User: The target is reactive intermediate/imine deaminase.

Target sequence: MKRVIFTNNAPAPIGPYSQAIENNGMLFISGQVPIDPATGKIVEGSIAEQTRQVMENIRAIVNAANFGNDLSKILKCTIYLSDMSLFGAMNEVYGTYFPTQPPARAAFAVKGLPLGALVEIEAVAMR

Starting antibody Fv: VH: QVQLVQSGAEVKKPGASVKVSCKAFGYTFTDYLIHWVRQAPGQGLEWVGWIQPRVDKTNYAQKFQGRVTMTRDTSISTAYMELSRLRSDDTAVYYCARNKGDDLPLGIWGQGTMVTVSS VL: DIQMTQSPSSVSASVGDRVTIACRASESINNALNWYQQRPGKAPQLLIYAADDLESGVPSRFSGSGSGTDFTLTINSLQPEDFATYYCQQGGSYSGTFGGGTKLEIK

The two are predicted to dock like this:
Amino acid sequence: MKRVIFTNNAPAPIGPYSQAIENNGMLFISGQVPIDPATGKIVEGSIAEQTRQVMENIRAIVNAANFGNDLSKILKCTIYLSDMSLFGAMNEVYGTYFPTQPPARAAFAVKGLPLGALVEIEAVAMR
Amino acid sequence: QVQLVQSGAEVKKPGASVKVSCKAFGYTFTDYLIHWVRQAPGQGLEWVGWIQPRVDKTNYAQKFQGRVTMTRDTSISTAYMELSRLRSDDTAVYYCARNKGDDLPLGIWGQGTMVTVSS
Amino acid sequence: DIQMTQSPSSVSASVGDRVTIACRASESINNALNWYQQRPGKAPQLLIYAADDLESGVPSRFSGSGSGTDFTLTINSLQPEDFATYYCQQGGSYSGTFGGGTKLEIK
């Protein structure tokens, strides 16, 4: 049975999507942009600050879904960058969220991201 | 068809309040933001704020903080903007608009509501 | 809030002319810049989003360019229906701040 996940601790949807959907212990997390949910704005700063906010938005969704407060249940991340030159600095922050057994990953640059974000990350988790 | 239909023109005295409505058709009202944008006669567009109807979350331009209240009734797919302590320089056409999707571009606009504040 | 500065405030031009309109953001917004056209007495209409993507149904004589803080709208070979006011809008936050507008008038 499809369960819609929602939390005020991550950016509210602004289109026809859910923050995440859970079914049969699988959690599908919509691509997170570096919006501070309290302000509704892209956070100030470089790719490092933006990556941190993206990962914290994912953490909030994982927590709201009862998949824990760490990210150890994430199996896959897909990382969208505005430019591949940002990869090194993004990777440095991203890695701090996966101290052991990092998930499967794809990372690549796209033509553009919502709201002019530098990074967007979607994820899949399993209980 | 996706459409936003606004309430009719209002005439108010200084110090009063006005409440403008925006009824949504042709889409899931709770899935999108409703923005409010105003335009004084002969002037440019000025963003007032937005409401997220699903959770009744709002974000107001600092200029309007403390004077504007945005609400909604999800049972009738209608958003509202109330502006209090009106002054003559609040005379404007007030538009509601919906974002196009994940991006913030305002792709769907209401017809506008003229609010006139005069003695 | 991000400030949007639009120039010029007005332009006089003839049918067939090429016109450019500039928009500057107070801080980088990458490519999150939208352009709107407003005809007298009408609500604005989305023309361009993401700096250079034309909205469906917009004629190809319109184009957008720029990234970061500096953006331009170009209209090639002006038509009579293009005489309107044009607004840029930043999309780097949910707040959606507008530029001051550029009125395009017939010479």

All structures and outcomes here are computed predictions, with no experimental check.

The first trial changes H:lysine 57 to valine and L:glycine 92 to serine (H: is the heavy chain, L: the light, target residues have no prefix, and each chain is numbered sequentially). H:Lys57 hydrogen-bonds to the Pro37 backbone, while L:Gly92 grazes Ile42 and Leu115. What happens?

Expert: The variant is expected to be a stronger binder and becomes the reference, the design that further replacements build on. H:Val57 brushes Phe6 and Asn8, and L:Ser92 forms a backbone-to-backbone hydrogen bond with Ile42. Elsewhere, H:Asp103 bonds to the Leu115 backbone, H:Leu104 meets Ile14 and L:Ile2 meets Lys41. This suggests closer seating overall, though either replacement could be responsible.

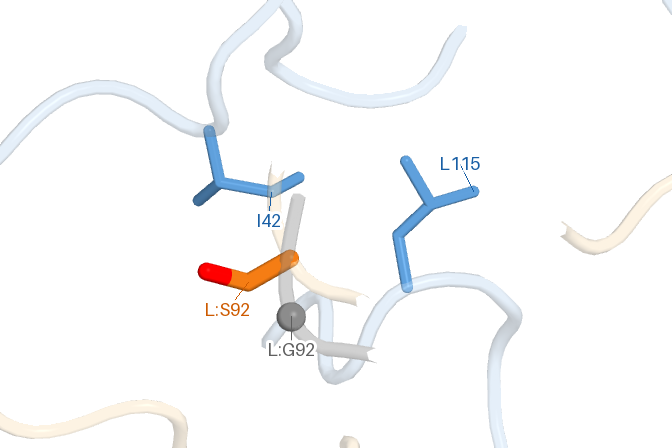
L:glycine 92 to serine beside Ile42 and Leu115, with the old side chain gray, the new one orange and target residues blue. Dashes in these pictures mark polar contacts in a single prediction; the text counts only contacts that most of the models share.

User: What about H:arginine 54 to glutamate with L:serine 92 to glycine? H:Arg54 has no lasting target contact, and L:Ser92 has that bond to Ile42.

Expert: A weaker binder is expected, so the reference stays. H:Glu54 also lacks a lasting contact and L:Gly92 keeps the bond, so the contacts don't explain the result. Charge reversal or glycine's flexibility might contribute.

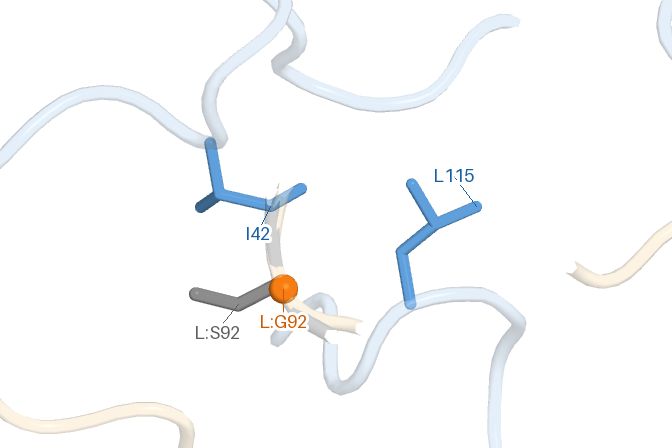
L:serine 92 to glycine, shown with Ile42 and Leu115.

User: Suppose we change L:serine 92 to threonine and L:serine 93 to asparagine. The former bonds to Ile42, and the latter rests against Lys41.

Expert: This is expected to bind more weakly than the reference. L:Thr92 touches Leu115 but loses the Ile42 bond, and L:Asn93 lies against Ile42 instead of Lys41. Heavy-chain contacts appear at Gly40, Ala12 and Phe6, while those of H:Asp31 with Pro16, H:Leu104 with Ile14 and L:Ile2 with Lys41 disappear. The binder may be shifting into a poorer fit.

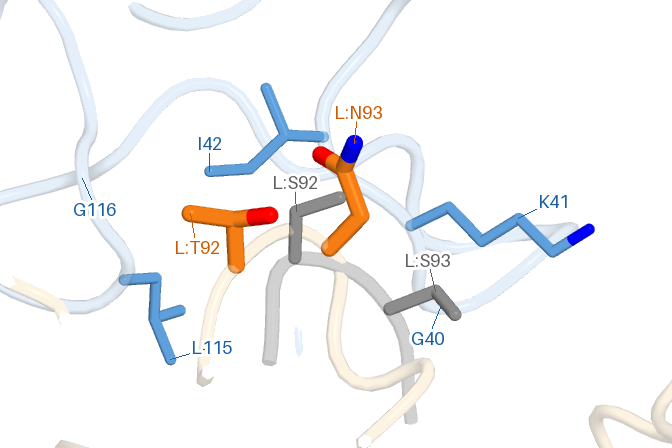
L:serine 92 to threonine and L:serine 93 to asparagine, near Lys41, Ile42 and Leu115.

User: How do H:leucine 33 to glycine and L:serine 92 to asparagine fare? H:Leu33 sits against Ile14, and L:Ser92 bonds to Ile42.

Expert: Predicted binding is about the same, and the reference is kept. H:Gly33 only skims Ile14. L:Asn92 retains the backbone bond, packs against Ile42 and adds a hydrogen bond to the Leu115 backbone. A gain there may offset the lost hydrophobic packing, or both effects may be small.

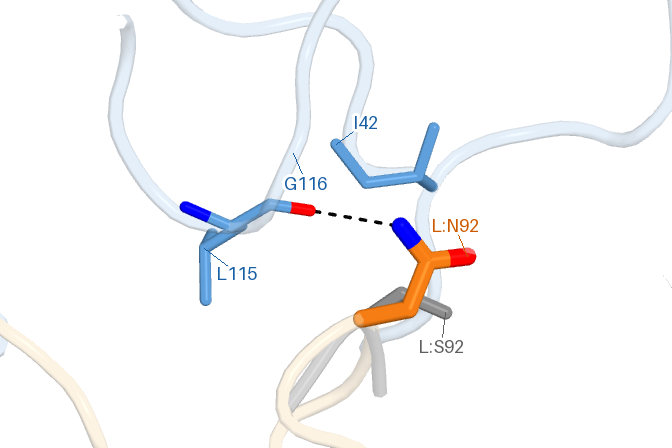
L:serine 92 to asparagine, with Ile42, Leu115 and Gly116.

User: And H:leucine 33 to tryptophan with H:glycine 101 to serine? The leucine contacts Ile14, while the glycine lightly touches Ile14 and Gly15.

Expert: That pair is expected to give a weaker binder. H:Trp33 spreads across Ala12, Pro13 and Ile14 and bonds to the Pro13 backbone. H:Ser101 grazes Pro16, which H:Tyr32 no longer packs against. Added bulk may displace neighbors from this target loop, even as it makes contacts of its own.

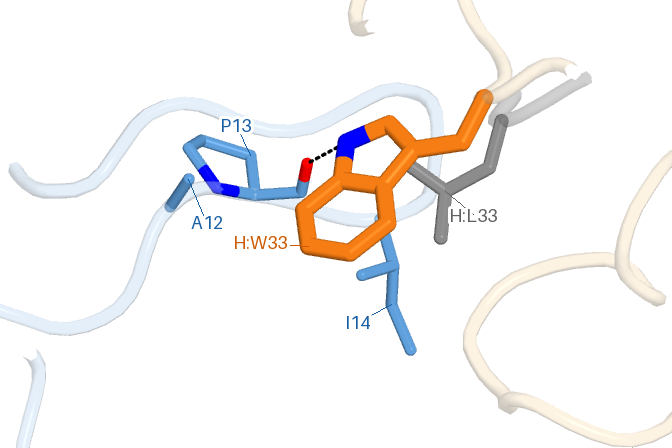
H:leucine 33 to tryptophan, alongside Ala12, Pro13 and Ile14.

User: Next come H:valine 55 to tyrosine and L:serine 92 to alanine. H:Val55 touches Phe6, and L:Ser92 bonds to Ile42. What is predicted?

Expert: A stronger binder is expected, and both replacements enter the reference. H:Tyr55 reaches Pro13 as well as Phe6, and L:Ala92 keeps the Ile42 bond, which needs no side-chain hydroxyl. Aromatic rings pack well against phenylalanine and proline, making tyrosine a plausible contributor, although this trial does not isolate it.

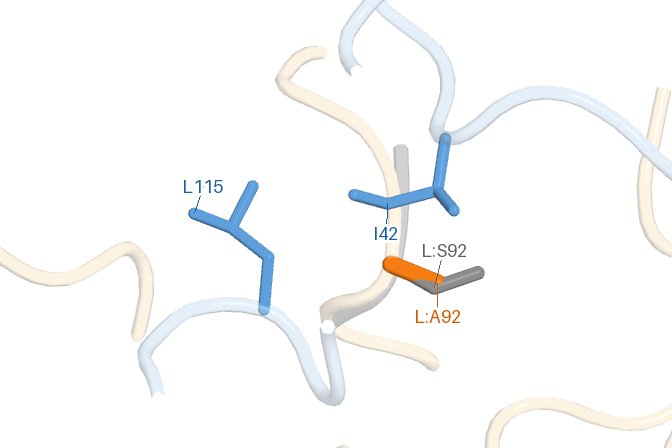
L:serine 92 to alanine, next to Ile42 and Leu115.

User: What follows from H:glutamine 52 to isoleucine and L:glycine 91 to phenylalanine? H:Gln52 hydrogen-bonds to the Pro13 backbone, and L:Gly91 just reaches Leu115.

Expert: The variant is expected to be a far weaker binder. It cannot be placed reliably on the target, so its contacts are unknown. Isoleucine's side chain cannot make glutamine's hydrogen bond, and a phenyl ring may not fit where glycine sits.

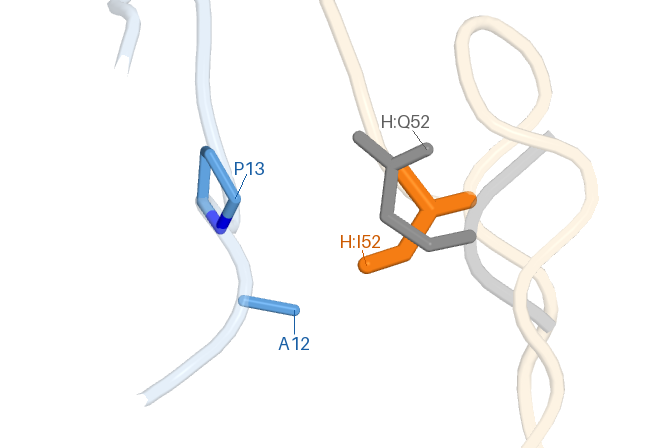
H:glutamine 52 to isoleucine, with Ala12 and Pro13.

User: Consider H:tyrosine 32 to isoleucine and L:asparagine 30 to leucine. H:Tyr32 lies against Gly15 and Pro16, while L:Asn30 touches Gly116 and bonds to its backbone.

Expert: Binding is expected to be much weaker than the reference's. H:Ile32 merely brushes Ile14, and L:Leu30 touches Gly116 without the bond. H:Asp102 also loses Tyr17, and L:Ala32 loses Leu115. Aliphatic side chains probably substitute poorly for a flat ring on one target loop and a polar amide on the other.

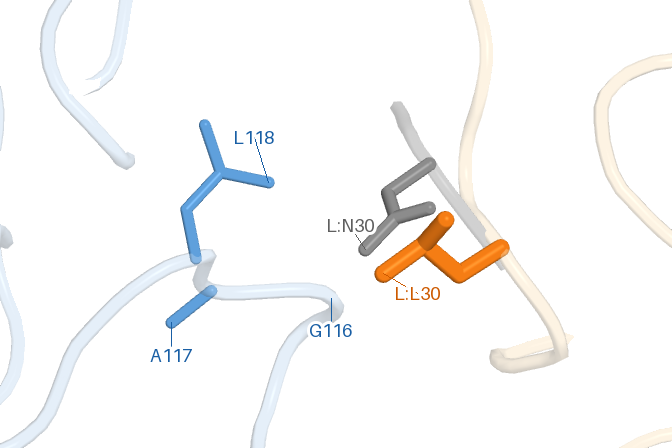
L:asparagine 30 to leucine, near Gly116, Ala117 and Leu118.

User: Another trial combines H:tyrosine 55 to proline, H:asparagine 59 to aspartate, L:asparagine 31 to glycine and L:alanine 32 to leucine. H:Tyr55 contacts Phe6 and Pro13, and L:Ala32 contacts Leu115. H:Asn59 grazes Thr39, as L:Asn31 does Gly116.

Expert: Together they are expected to make a far weaker binder. No dependable bound arrangement emerges. Proline may distort its loop and leucine may crowd Leu115, but the effects cannot be separated.

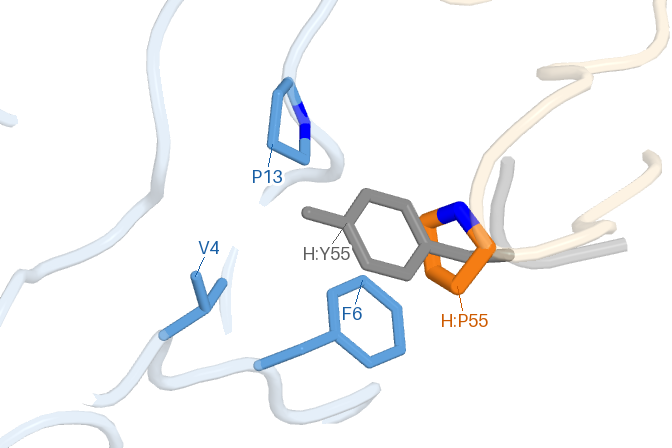
H:tyrosine 55 to proline, with the variant laid onto the reference's pose near Val4, Phe6 and Pro13.

User: What of H:glutamine 52 to histidine and L:alanine 92 to glycine? The old residues bond to the backbones of Pro13 and Ile42, respectively.

Expert: The expectation is a much weaker binder. H:His52 touches Pro13 without the hydrogen bond, while L:Gly92 keeps its own. H:Asp31 and H:Tyr32 both lose packing against Gly15. Both trials replacing H:Gln52 fare poorly, hinting that its flexible amide matters, though neither changes it alone.

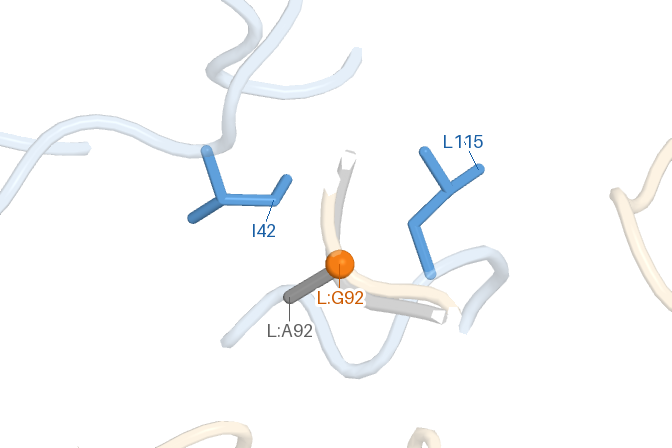
L:alanine 92 to glycine, beside Ile42 and Leu115.

User: How about H:leucine 33 to methionine and H:aspartate 103 to tryptophan? H:Leu33 meets Ile14, and H:Asp103 meets Pro114.

Expert: Expected binding is essentially unchanged, so neither is carried forward. H:Met33 still contacts Ile14, and H:Trp103 reaches Ile14, Val33, Pro114 and Leu115, while H:Asp31 loses packing against Gly15. This hydrophobic patch seems to accommodate a large ring, but broader contact brings no evident net gain.

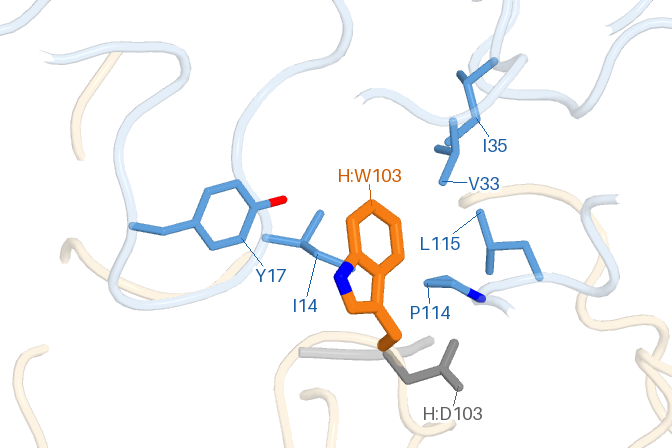
H:aspartate 103 to tryptophan, among Ile14, Tyr17, Val33, Ile35, Pro114 and Leu115.

User: Take H:asparagine 99 to valine with L:alanine 92 to valine. H:Asn99 bonds to the Ile14 backbone, and L:Ala92 to that of Ile42.

Expert: This design is expected to bind far more weakly. L:Val92 preserves its bond, but H:Val99 hardly reaches Ile14. H:Gln52 loses its Pro13 bond, and the packing of H:Asp31 against Gly15 and L:Tyr94 against Leu115 also goes. The asparagine may hold the target loop in register, although branching at L:Val92 could also interfere.

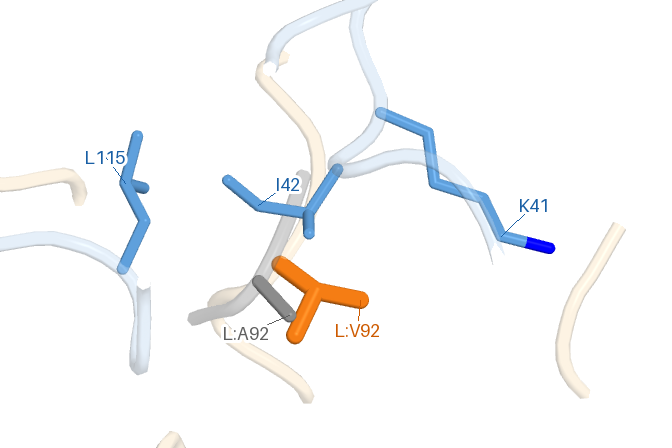
L:alanine 92 to valine, with Lys41, Ile42 and Leu115.

User: What happens with H:aspartate 31 to asparagine and H:tyrosine 55 to glycine? H:Asp31 contacts Gly15 and Pro16, with a backbone bond to Gly15. H:Tyr55 covers Phe6 and Pro13.

Expert: A weaker binder than the reference is expected. H:Asn31 retains only Pro16, and H:Gly55 has no persistent contact. H:Tyr32 comes away from Gly15 and Pro16, and L:Tyr94 from Leu115. Asparagine could make the same backbone bond, so its loss suggests a shifted pose, perhaps from removing the ring.

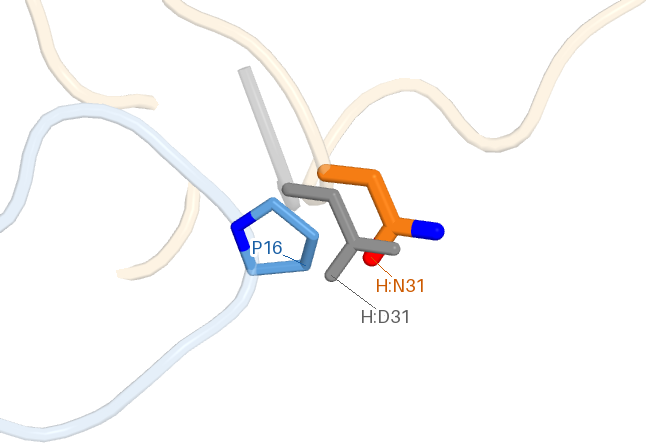
H:aspartate 31 to asparagine near Pro16, with the old binder laid onto the new pose.

User: Now take H:aspartate 31 to leucine, H:tyrosine 32 to arginine, L:alanine 92 to leucine and L:tyrosine 94 to lysine. Both heavy-chain residues contact Gly15 and Pro16, and L:Ala92 bonds to Ile42. L:Tyr94 nestles against Ile14, Ile35 and Leu115 and bonds to the Ala12 and Gly40 backbones.

Expert: Far weaker binding is expected. The placement is too uncertain to assign contacts. Lysine probably suits the hydrophobic surroundings of L:Tyr94 poorly, but any of the replacements could contribute.

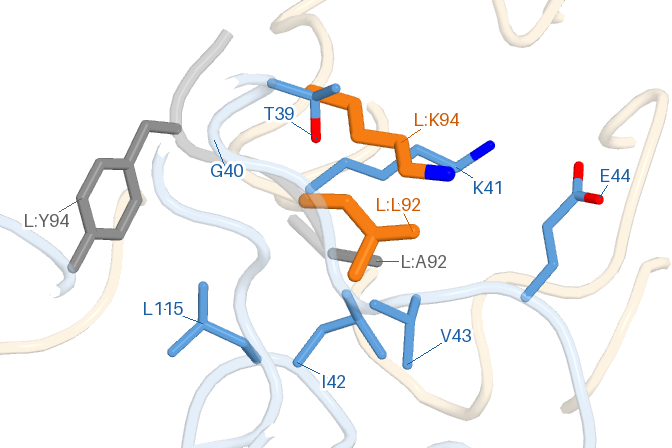
L:tyrosine 94 to lysine and L:alanine 92 to leucine, with the variant laid onto the reference's pose near Gly40, Lys41, Ile42 and Leu115.

User: And H:tyrosine 55 to valine with L:alanine 92 to glycine? The tyrosine touches Phe6 and Pro13, and the alanine bonds to Ile42.

Expert: The result is expected to be a much weaker binder. H:Val55 keeps Phe6 but not Pro13, L:Gly92 keeps its bond, and H:Asp31 loses packing against Gly15. Shorter reach and a more flexible loop may add up, though these modest contact changes hardly explain so large a drop.

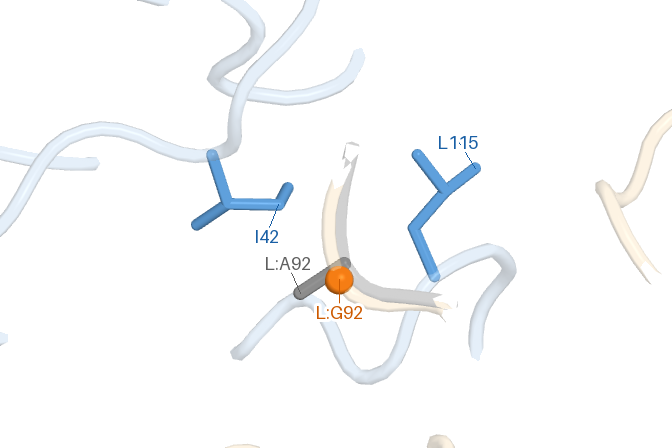
L:alanine 92 to glycine, shown with Ile42 and Leu115.

User: What about H:lysine 100 to threonine, H:proline 105 to histidine, L:alanine 92 to serine and L:glycine 96 to leucine? Only L:Ala92 has a consistent target contact, its Ile42 bond.

Expert: This combination is expected to be a stronger binder and becomes the reference. L:Ser92 keeps the bond, the other new residues make no lasting target contact, and H:Asp31 loses packing against Gly15. The contacts don't account for the gain, which might come from loop shape or packing within the antibody.

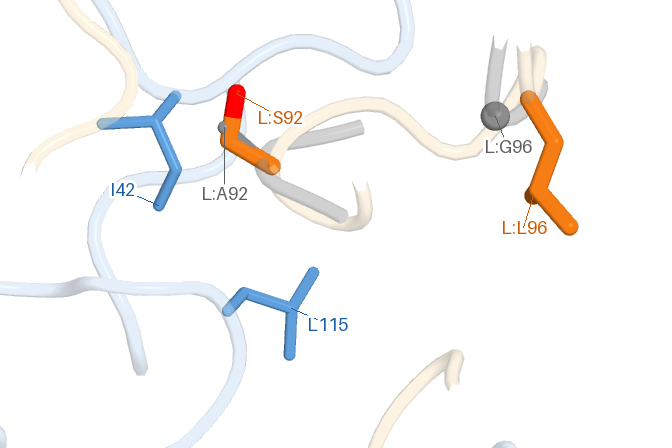
L:alanine 92 to serine and L:glycine 96 to leucine, with Ile42 and Leu115.

User: Which design is best overall?

Expert: That latest reference, which is expected to be a far stronger binder than the start and has a confidently predicted interface. It carries H:Tyr55, H:Val57, H:Thr100, H:His105, L:Ser92 and L:Leu96.

Final sequence: VH: QVQLVQSGAEVKKPGASVKVSCKAFGYTFTDYLIHWVRQAPGQGLEWVGWIQPRYDVTNYAQKFQGRVTMTRDTSISTAYMELSRLRSDDTAVYYCARNTGDDLHLGIWGQGTMVTVSS VL: DIQMTQSPSSVSASVGDRVTIACRASESINNALNWYQQRPGKAPQLLIYAADDLESGVPSRFSGSGSGTDFTLTINSLQPEDFATYYCQQGSSYSLTFGGGTKLEIK

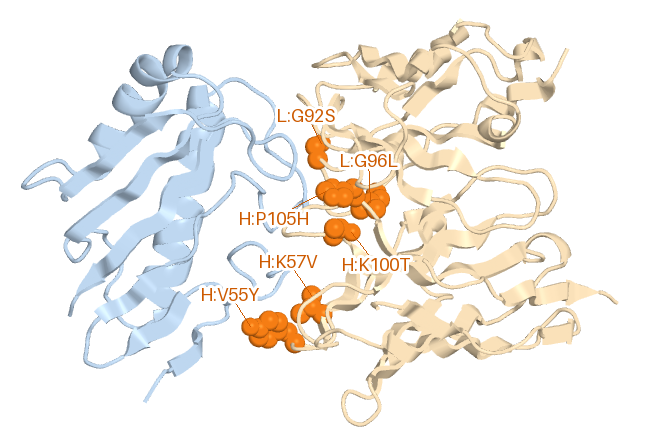
The whole final complex, with the target pale blue, the binder pale orange and side chains that differ from the start as orange spheres.

User: What does this target want from a binder?

Expert: The predictions favor hydrophobic packing combined with hydrogen bonds to exposed loop backbone. Aromatic rings suit H:Tyr55 against Phe6 and Pro13, H:Tyr32 against Gly15 and Pro16, and L:Tyr94 among Ile14, Ile35 and Leu115. Aliphatic H:Leu33, H:Leu104 and L:Ala32 complete the packing around Ile14 and Leu115.

Amides are favored at H:Gln52, H:Asn99 and L:Asn30, which bond to the backbones of Pro13, Ile14 and Gly116. H:Asp31 and L:Ser92 use their own backbones to hold Gly15 and Ile42, with serine or alanine preferred at the latter position. Acidic L:Glu27 and L:Asp53 pair with Lys41 and Lys111, although L:Glu27 also lies near the like-charged Glu44.

Because the replacements come in groups, individual preferences remain inferences. With that caution, the predictions argue against removing those rings or amides, putting glycine or a branched aliphatic side chain in place of L:Ser92, or adding tryptophan merely to touch more of the target.